# Nanobody substitutions against a Streptomyces helicase associated domain protein

A glutamate projects from a helix on the target, a helicase associated domain protein from Streptomyces, with small alanines around it and an acidic loop nearby. The nanobody described here was modelled against that surface. All structures and binding effects were computed, and none should be taken as an experimental result.

Target sequence: QAPPQPAGRAARQKRQLDHGLAAVEAFRAREGHLDIRQRDTVTLDGEEFKVGQWLNNLRKRWDTLPEDHLQAVTAAGLTPLAQPAHPTSP

Starting nanobody: QVQLQESGGGSVQAGGSLKLSCAASGRDFSNFPMGWFRQAPGQDREFVATILARGVTLYADSVKGRFTISRDNAKNTGYLQMNSLKPEDTAVYYCAASKTFSISRLEYFDYWGQGTQVTVSS

This is the structural model for those sequences.
């Protein structure tokens, strides 16, 4: 009998991404901006979600995101790293 | 007064498609979640899909890949495209909206439509 396919892993990973993106939107709705610090949290459906840690982990793996994940995080307004305050200074 | 009005329900054979609409009035929901729930006879109302203001979508596992939620903020209207319908999808479908941040728990949605019947025959 063939081993199980990993298709459930991809669906689970997308669900987890979408849940984190919901937390990002909750942060934006509360704060009016997306400057999410490492220790920031939000409430989703009455439970605490550590959106700051989630975003840090997302940024660590940004360059390996599947195309559909990359489209979703970009549409949410996230970037791979914070932009410098002076864009003309490296 | 806030009102949500569903439309687009009806009867179709298995494998068919329907598109539901939810027109909202009395409040602009463009910055808040809009969602769909359904209730089959003898069952609890269950989550189907939610779309957030910036386009993040969340789906119940039973409909993922077959249903697509969308919204048109200029019309203050949400949509649910239902493809590859199965008899198990037969239910009254309810539109819901929230002023708080809600994704799938019905107790956190503040506004509800009256429902539209979807019947899928085999």
């Amino acid at each position: 009998q063939a081993p199980p396919q990993p298709a459930g892993r991809a669906a689970r990973q997308k669900r987890q991404l979408d849940h984190g993106l919901a937390a990002v939107e909750a942060f934006r709705a509360r704060e009016g901006h997306l400057d999410i610090r490492q220790r920031d949290t939000v409430t989703l459906d009455g439970e605490e979600f550590k959106v700051g840690q989630w975003l840090n982990n997302l940024r660590k793996r940004w360059d390996t995101l599947p195309e559909d994940h990359l489209q979703a995080v970009t549409a949410a307004g996230l970037t791979p790293l914070a932009q410098p305050a002076h864009p003309t200074s490296p | 007064q806030v009102q949500l009005q569903e439309s687009g329900g009806g009867s179709v054979q298995a494998g068919g498609s329907l598109k539901l609409s939810c027109a909202a009035s009395g409040r602009d929901f463009s910055n808040f979640p809009m969602g769909w729930f359904r209730q089959a006879p003898g069952q609890d109302r269950e989550f189907v899909a939610t779309i957030l203001a910036r386009g993040v979508t969340l789906y119940a596992d039973s409909v993922k890949g077959r249903f697509t939620i969308s919204r048109d903020n200029a019309k203050n209207t949400g949509y649910l495209q239902m493809n590859s319908l199965k008899p198990e999808d037969t239910a009254v479908y309810y539109c819901a909206a929230s002023k708080t941040f809600s994704i799938s728990r019905l107790e956190y949605f503040d506004y509800w439509g009256q429902g539209t019947q979807v019947t899928v025959s085999s």

Residues are numbered sequentially along each chain, not by an antibody scheme. The glutamate is target Glu25. At the start, the binder's CDR2 lay along its helix, CDR3 reached from the helix to the loop at target Asp45, and framework Asp61 formed a salt bridge with target Arg15.

## Trial 1: I103L

Binder Ile103, in CDR3, packed against target His19 and Asp45 and hydrogen-bonded to Asp45 through its backbone. The I103L mutant looked like a wash in the prediction and was not kept. Leucine held the backbone bond and packed on target Ala22, Leu44 and Asp45, while binder Leu58 lost touch with target Asp18. The two isomers seemed to fill this space about equally well.

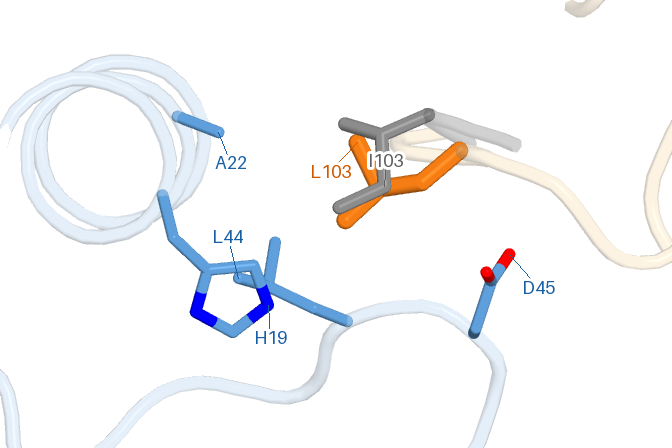
Close-up of I103L, with the old side chain gray, the new one orange, and target His19, Ala22, Leu44 and Asp45 blue. Only one of the repeated predictions is pictured each time, with dashes for its possible hydrogen bonds; a bond that most other predictions lack is treated as absent in the text.

## Trial 2: R54Y and V56R

In CDR2, binder Arg54 packed on target Glu25 and Arg28, despite sharing the latter's charge, and its backbone bonded to Glu25. Binder Val56 rested on target Leu21. With both substitutions in place, predicted affinity fell sharply, and the model could not place the binder reliably. A charged arginine may suit Leu21 poorly, but either change could have been responsible.

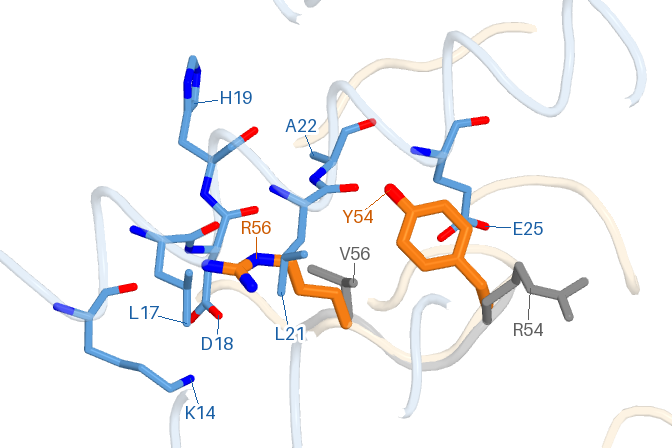
R54Y and V56R near target Asp18, Leu21, Ala22 and Glu25.

## Trial 3: V56L

Binder Val56, the contact with target Leu21, became leucine. V56L was predicted to enhance affinity and became the best design so far. Leucine kept Leu21 and also reached target Ala22, although binder Ile103 stopped packing on Asp45. The extra carbon probably let it cover more of this nonpolar stretch of helix.

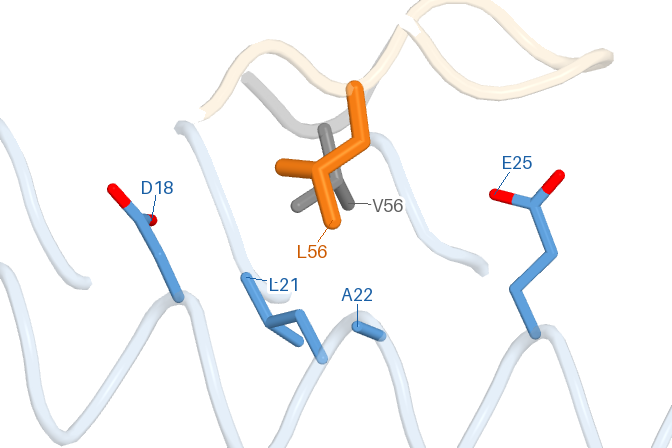
V56L with target Asp18, Leu21, Ala22 and Glu25.

## Trial 4: F101Y and Y108L

In CDR3, binder Phe101 packed on target Glu25 and Ala26 and shared a backbone-to-backbone hydrogen bond with Asp45. Binder Tyr108 lay against target Asp45 and Gly46. The double mutant looked like an improvement in the model, and both substitutions were carried forward.

Tyr101 kept the old contacts, added a hydrogen bond to Glu25 and reached target Ala29, whereas Leu108 touched only Asp45. Binder Arg105 gained a bond to the Asp45 backbone, and Ile103 lost target His19. A hydroxyl paired with a carboxylate is an attractive explanation, but neither substitution was tested alone.

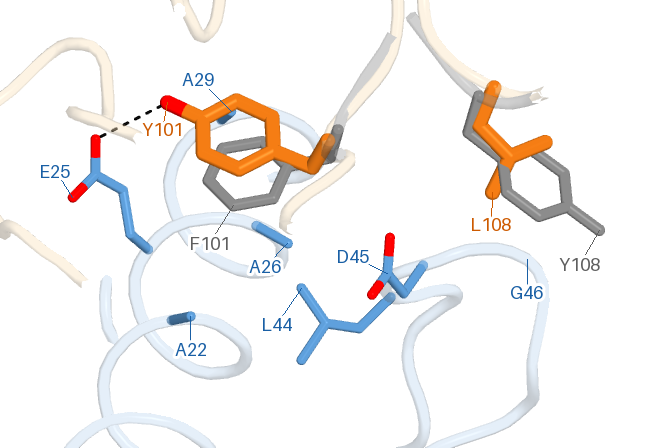
F101Y and Y108L with target Glu25, Ala26, Ala29, Asp45 and Gly46.

## Trial 5: R54F

Binder Arg54, lying against target Glu25 and Arg28, was replaced by phenylalanine. Predicted affinity dropped steeply, and no dependable binding pose emerged. Removing the like charge beside Arg28 evidently did not pay for what was lost. Arginine's flexible chain and positive charge may both suit the neighboring Glu25 better than a rigid, neutral ring.

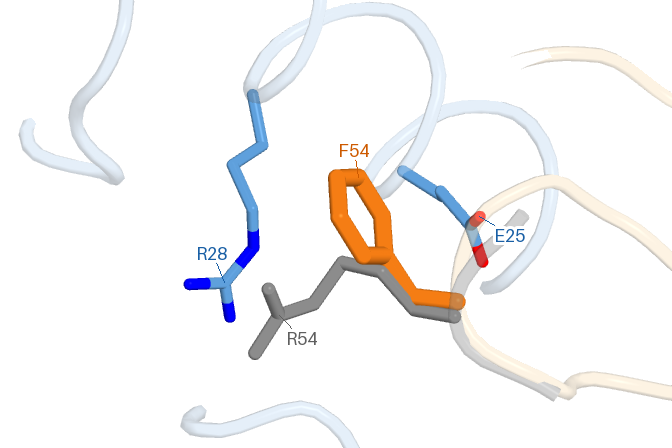
R54F with target Glu25 and Arg28.

## Trial 6: S104R and R105D

Binder Ser104, in CDR3, hydrogen-bonded to target Asp45 through both backbone and side chain. Binder Arg105 packed on Asp45, bonded to its backbone and formed a salt bridge with target Glu47. The pair was predicted to lower affinity and was set aside. Arg104 retained only the backbone bond, and Asp105 only the packing. The lost polar contacts and a new negative charge beside an acidic loop probably both counted against it.

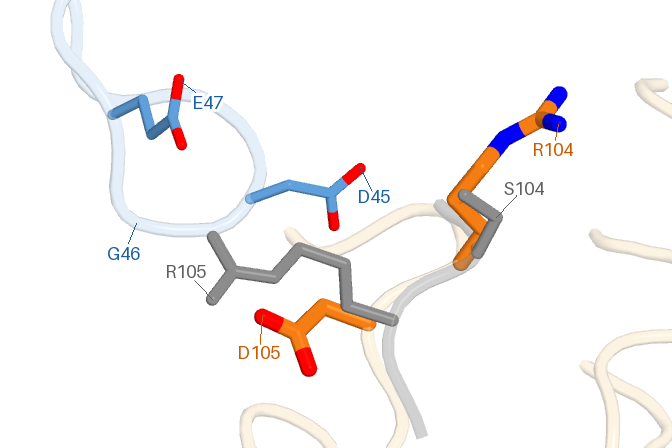
S104R and R105D with target Asp45, Gly46 and Glu47.

## Trial 7: I103H

In the best design so far, binder Ile103 packed on target Ala22, Leu44 and Asp45, with its backbone bonded to Asp45. The I103H mutant looked like a large step backward in the prediction, with no trustworthy pose. Since leucine had been tolerated, this spot between helix and loop seemed to prefer an aliphatic side chain to a polar ring.

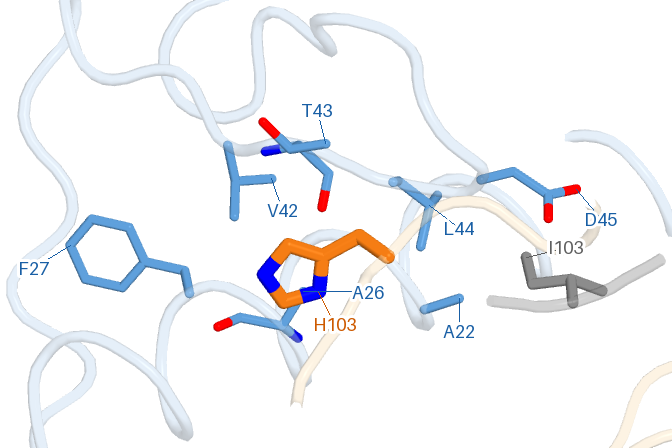
I103H with target Ala22, Ala26, Leu44 and Asp45.

## Trial 8: Y101R and R105K

Binder Tyr101 bonded to target Glu25 and covered Ala26 and Ala29, while binder Arg105 engaged target Asp45 and Glu47. When arginine and lysine took their places, computed affinity fell far, and the binder's position became uncertain. Positive charge near the acids was apparently not enough. The loss of the ring at 101, the guanidinium group at 105, or both could explain it.

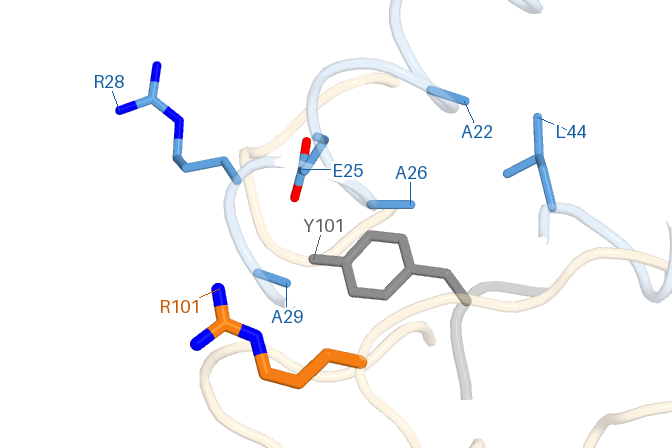
Y101R with target Glu25, Ala26, Arg28 and Ala29.

## Trial 9: L56F

Binder Leu56, which covered target Leu21 and Ala22, was enlarged to phenylalanine. L56F was predicted to be strongly affinity-lowering and gave no convincing complex. Valine had worked here and leucine had worked better, so hydrophobicity alone did not seem sufficient. The broad ring may have been too bulky to sit against the helix.

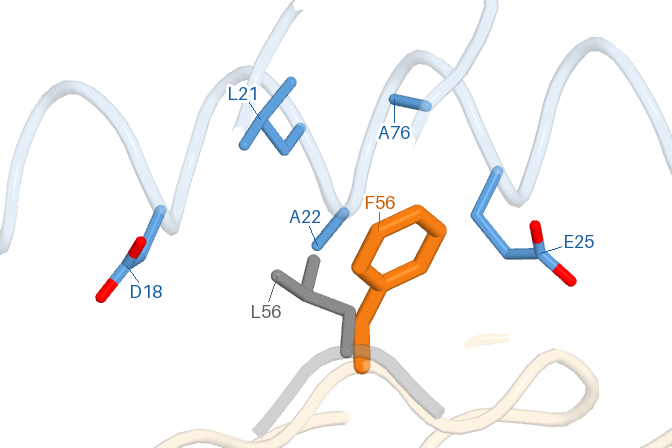
L56F with target Asp18, Leu21, Ala22 and Glu25.

## Trial 10: L58A

Binder Leu58, in CDR2, packed against target Asp18 and was trimmed to alanine. The mutant came out as a major setback for predicted binding, and the model did not settle on a pose. That was a large effect for a modest contact, especially one that had lapsed harmlessly in trial 1. Leucine may also support the shape of CDR2, but the contacts did not show this.

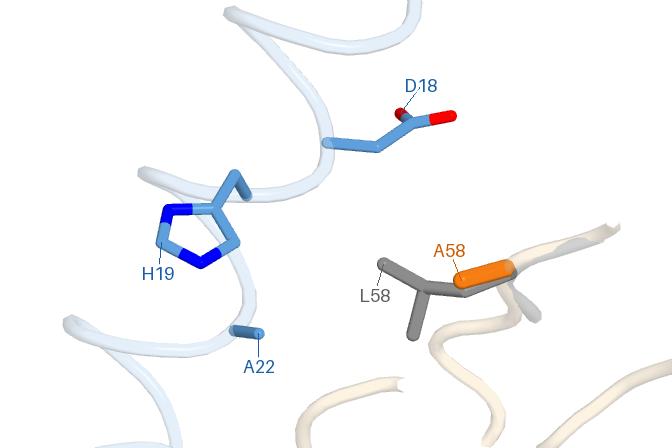
L58A with target Asp18, His19 and Ala22.

## Trial 11: Y101H

Histidine replaced binder Tyr101, which lay across target Glu25, Ala26 and Ala29. Modelled affinity fell sharply, leaving no reliable arrangement of the two proteins. Histidine can donate a hydrogen bond, but it is smaller and more polar than tyrosine. Because phenylalanine had also supported a complex, a six-membered ring over the alanines probably mattered more than hydrogen bonding alone.

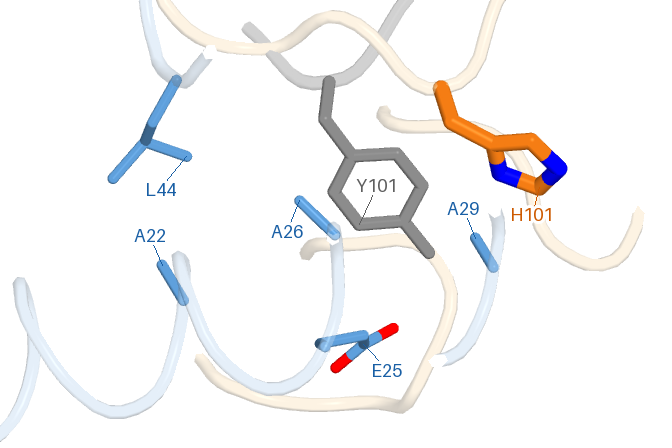
Y101H with target Ala22, Glu25, Ala26 and Ala29.

## Trial 12: R54H and R105N

Binder Arg54 sat against target Glu25 and Arg28, and binder Arg105 against Asp45 and Glu47. Replacing both was predicted to weaken binding greatly, and the docking became unreliable. The variant gave up two long, positive side chains near target carboxylates, a plausible cause that could not be divided between the positions.

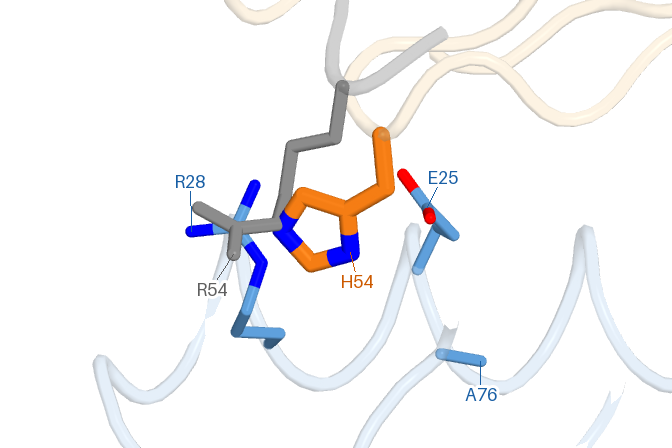
R54H with target Glu25 and Arg28.

## Trial 13: L52V and R105Q

Binder Leu52, in CDR2, packed on target Ala22 and Glu25, and binder Arg105 supplied the salt bridge to Glu47. The double mutant looked far poorer in the prediction and had no well-defined pose. Valine may have been too short to reach the helix, and neutral glutamine cannot form a salt bridge. Either might have been enough.

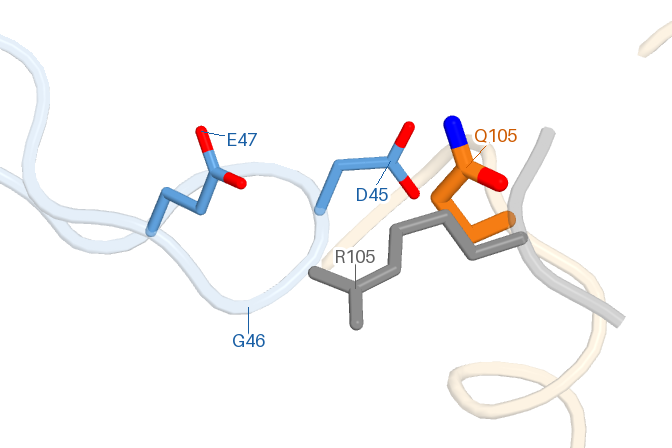
R105Q with target Asp45, Gly46 and Glu47.

## Trial 14: R54L and Y101W

Binder Arg54 and Tyr101 both contacted target Glu25, with the first also touching Arg28 and the second Ala26 and Ala29. With leucine and tryptophan in their places, expected affinity fell steeply, and no credible pose remained. Both a positive charge and a hydroxyl had been removed from around Glu25. Tryptophan may also have been too large, though it was not tested alone.

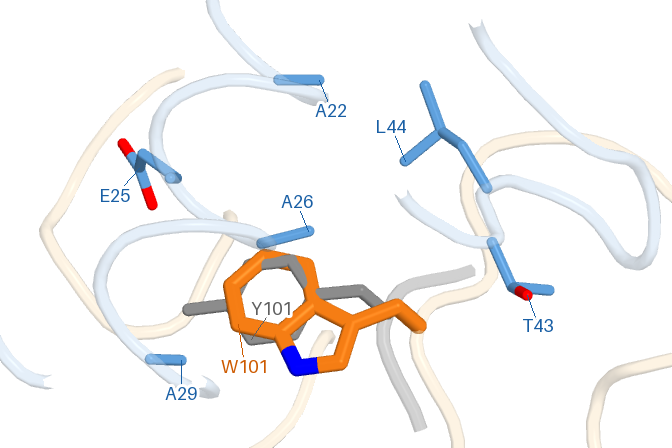
Y101W with target Ala22, Glu25, Ala26 and Ala29.

## Trial 15: L56P and L108A

Binder Leu56 rested on target Leu21 and Ala22, and binder Leu108 on target Asp45. The variant was predicted to lower affinity severely, and the model could not dock it with confidence. Both substitutions removed packing surface, and proline may additionally have distorted the CDR2 backbone.

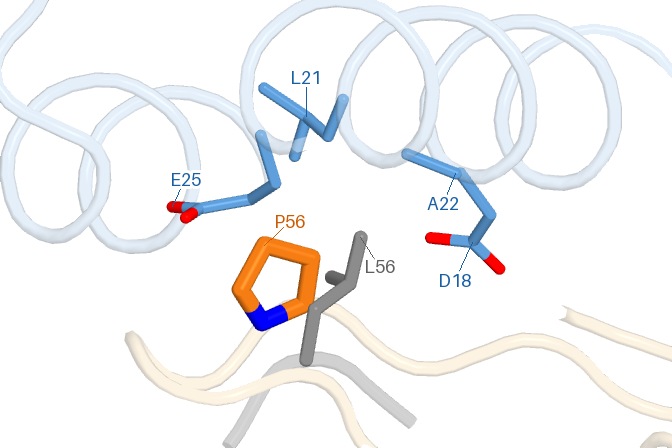
L56P with target Asp18, Leu21, Ala22 and Glu25.

## Trial 16: L52M and L108S

Binder Leu52 packed on target Ala22 and Glu25, while binder Leu108 touched Asp45. This mutant looked like a step backward in the model and was not kept. Met52 preserved both contacts, and Ser108 still touched Asp45 and even added a hydrogen bond to it. The contacts therefore did not explain the decline, although an exposed hydrogen bond often gains little over bonding to water.

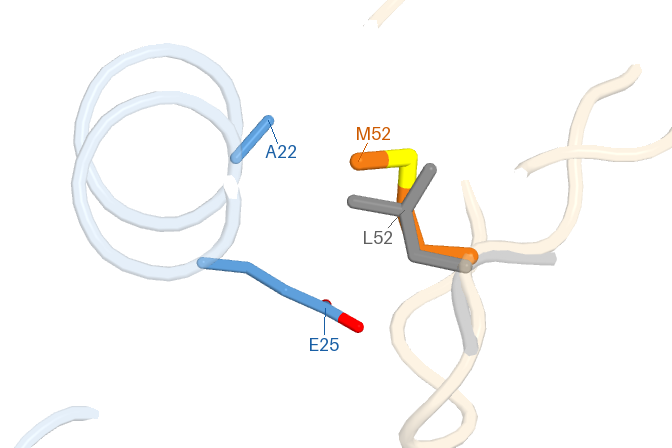
L52M with target Ala22 and Glu25.

## Trial 17: D28T and F109W

Neither binder Asp28, in CDR1, nor binder Phe109, in CDR3, made steady contact with the target. With threonine and tryptophan in their places, predicted affinity rose, and this became the best design so far. The new residues made no steady contact either. An indirect effect on loop shape or overall charge was possible, but neither substitution could be credited individually.

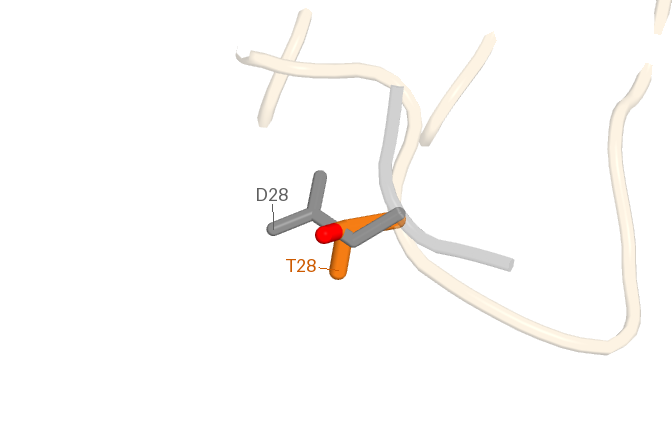
D28T, with no target residue close enough to be drawn.

## Trial 18: P33N

Binder Pro33, in CDR1, had no lasting contact with the target. P33N was predicted to enhance affinity and was kept. Asparagine only grazed target Glu25, which seemed too little to explain the gain. Releasing proline's constraint on the backbone may have helped the neighboring loops settle.

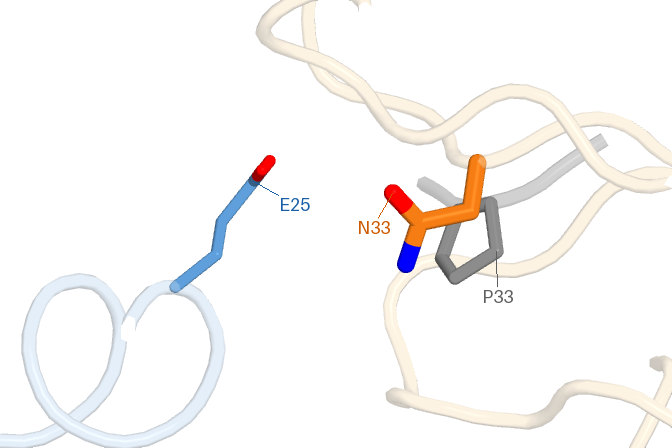
P33N with target Glu25.

## The resulting design

The best design overall carried D28T, P33N, V56L, F101Y, Y108L and F109W. It was predicted to bind far better than the starting nanobody, although its modelled interface was only moderately confident.

Final nanobody: QVQLQESGGGSVQAGGSLKLSCAASGRTFSNFNMGWFRQAPGQDREFVATILARGLTLYADSVKGRFTISRDNAKNTGYLQMNSLKPEDTAVYYCAASKTYSISRLELWDYWGQGTQVTVSS

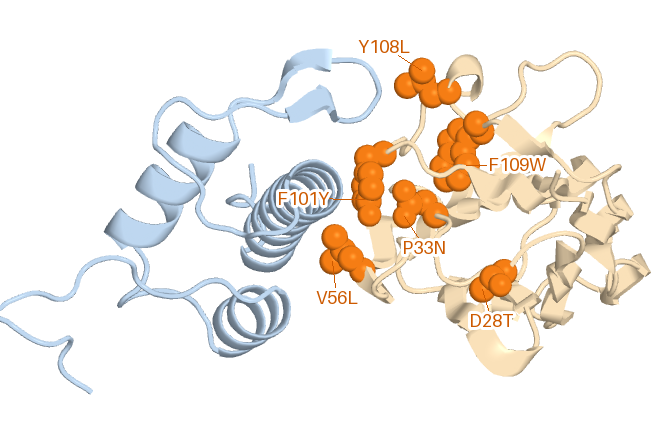
The whole complex, with the target pale blue, the binder pale orange, and side chains that differ from the start as orange spheres.

## What the predictions favored

Along the target helix, the predictions favored medium-sized aliphatic side chains: binder Leu52 on Ala22 and Glu25, Leu56 on Leu21 and Ala22, and Leu58 on Asp18. Target Glu25 was held by the backbones of binder Ala53 and Arg54 and by Tyr101, whose ring also covered Ala26 and Ala29. Arginine was the preferred residue at binder position 54, even beside target Arg28.

At the acidic loop, the favored arrangement was a run of CDR3 backbone bonds to target Asp45, with isoleucine or leucine at binder position 103 against Leu44, Ser104 bonding to Asp45, and Arg105 bridging to Glu47. Binder Leu108 added packing on Asp45, and framework Asp61 paired with target Arg15. The evidence for positions 52, 104, 105 and 108 came only from paired substitutions. Changes in CDR1 and at position 109 accompanied predicted gains with little or no direct contact.

The predictions argued against phenylalanine at binder positions 54 and 56, histidine at 101 and 103, and alanine at 58. Less directly, they argued against giving up Arg105, whether for a neutral residue, a lysine or an acid facing the target's acidic loop.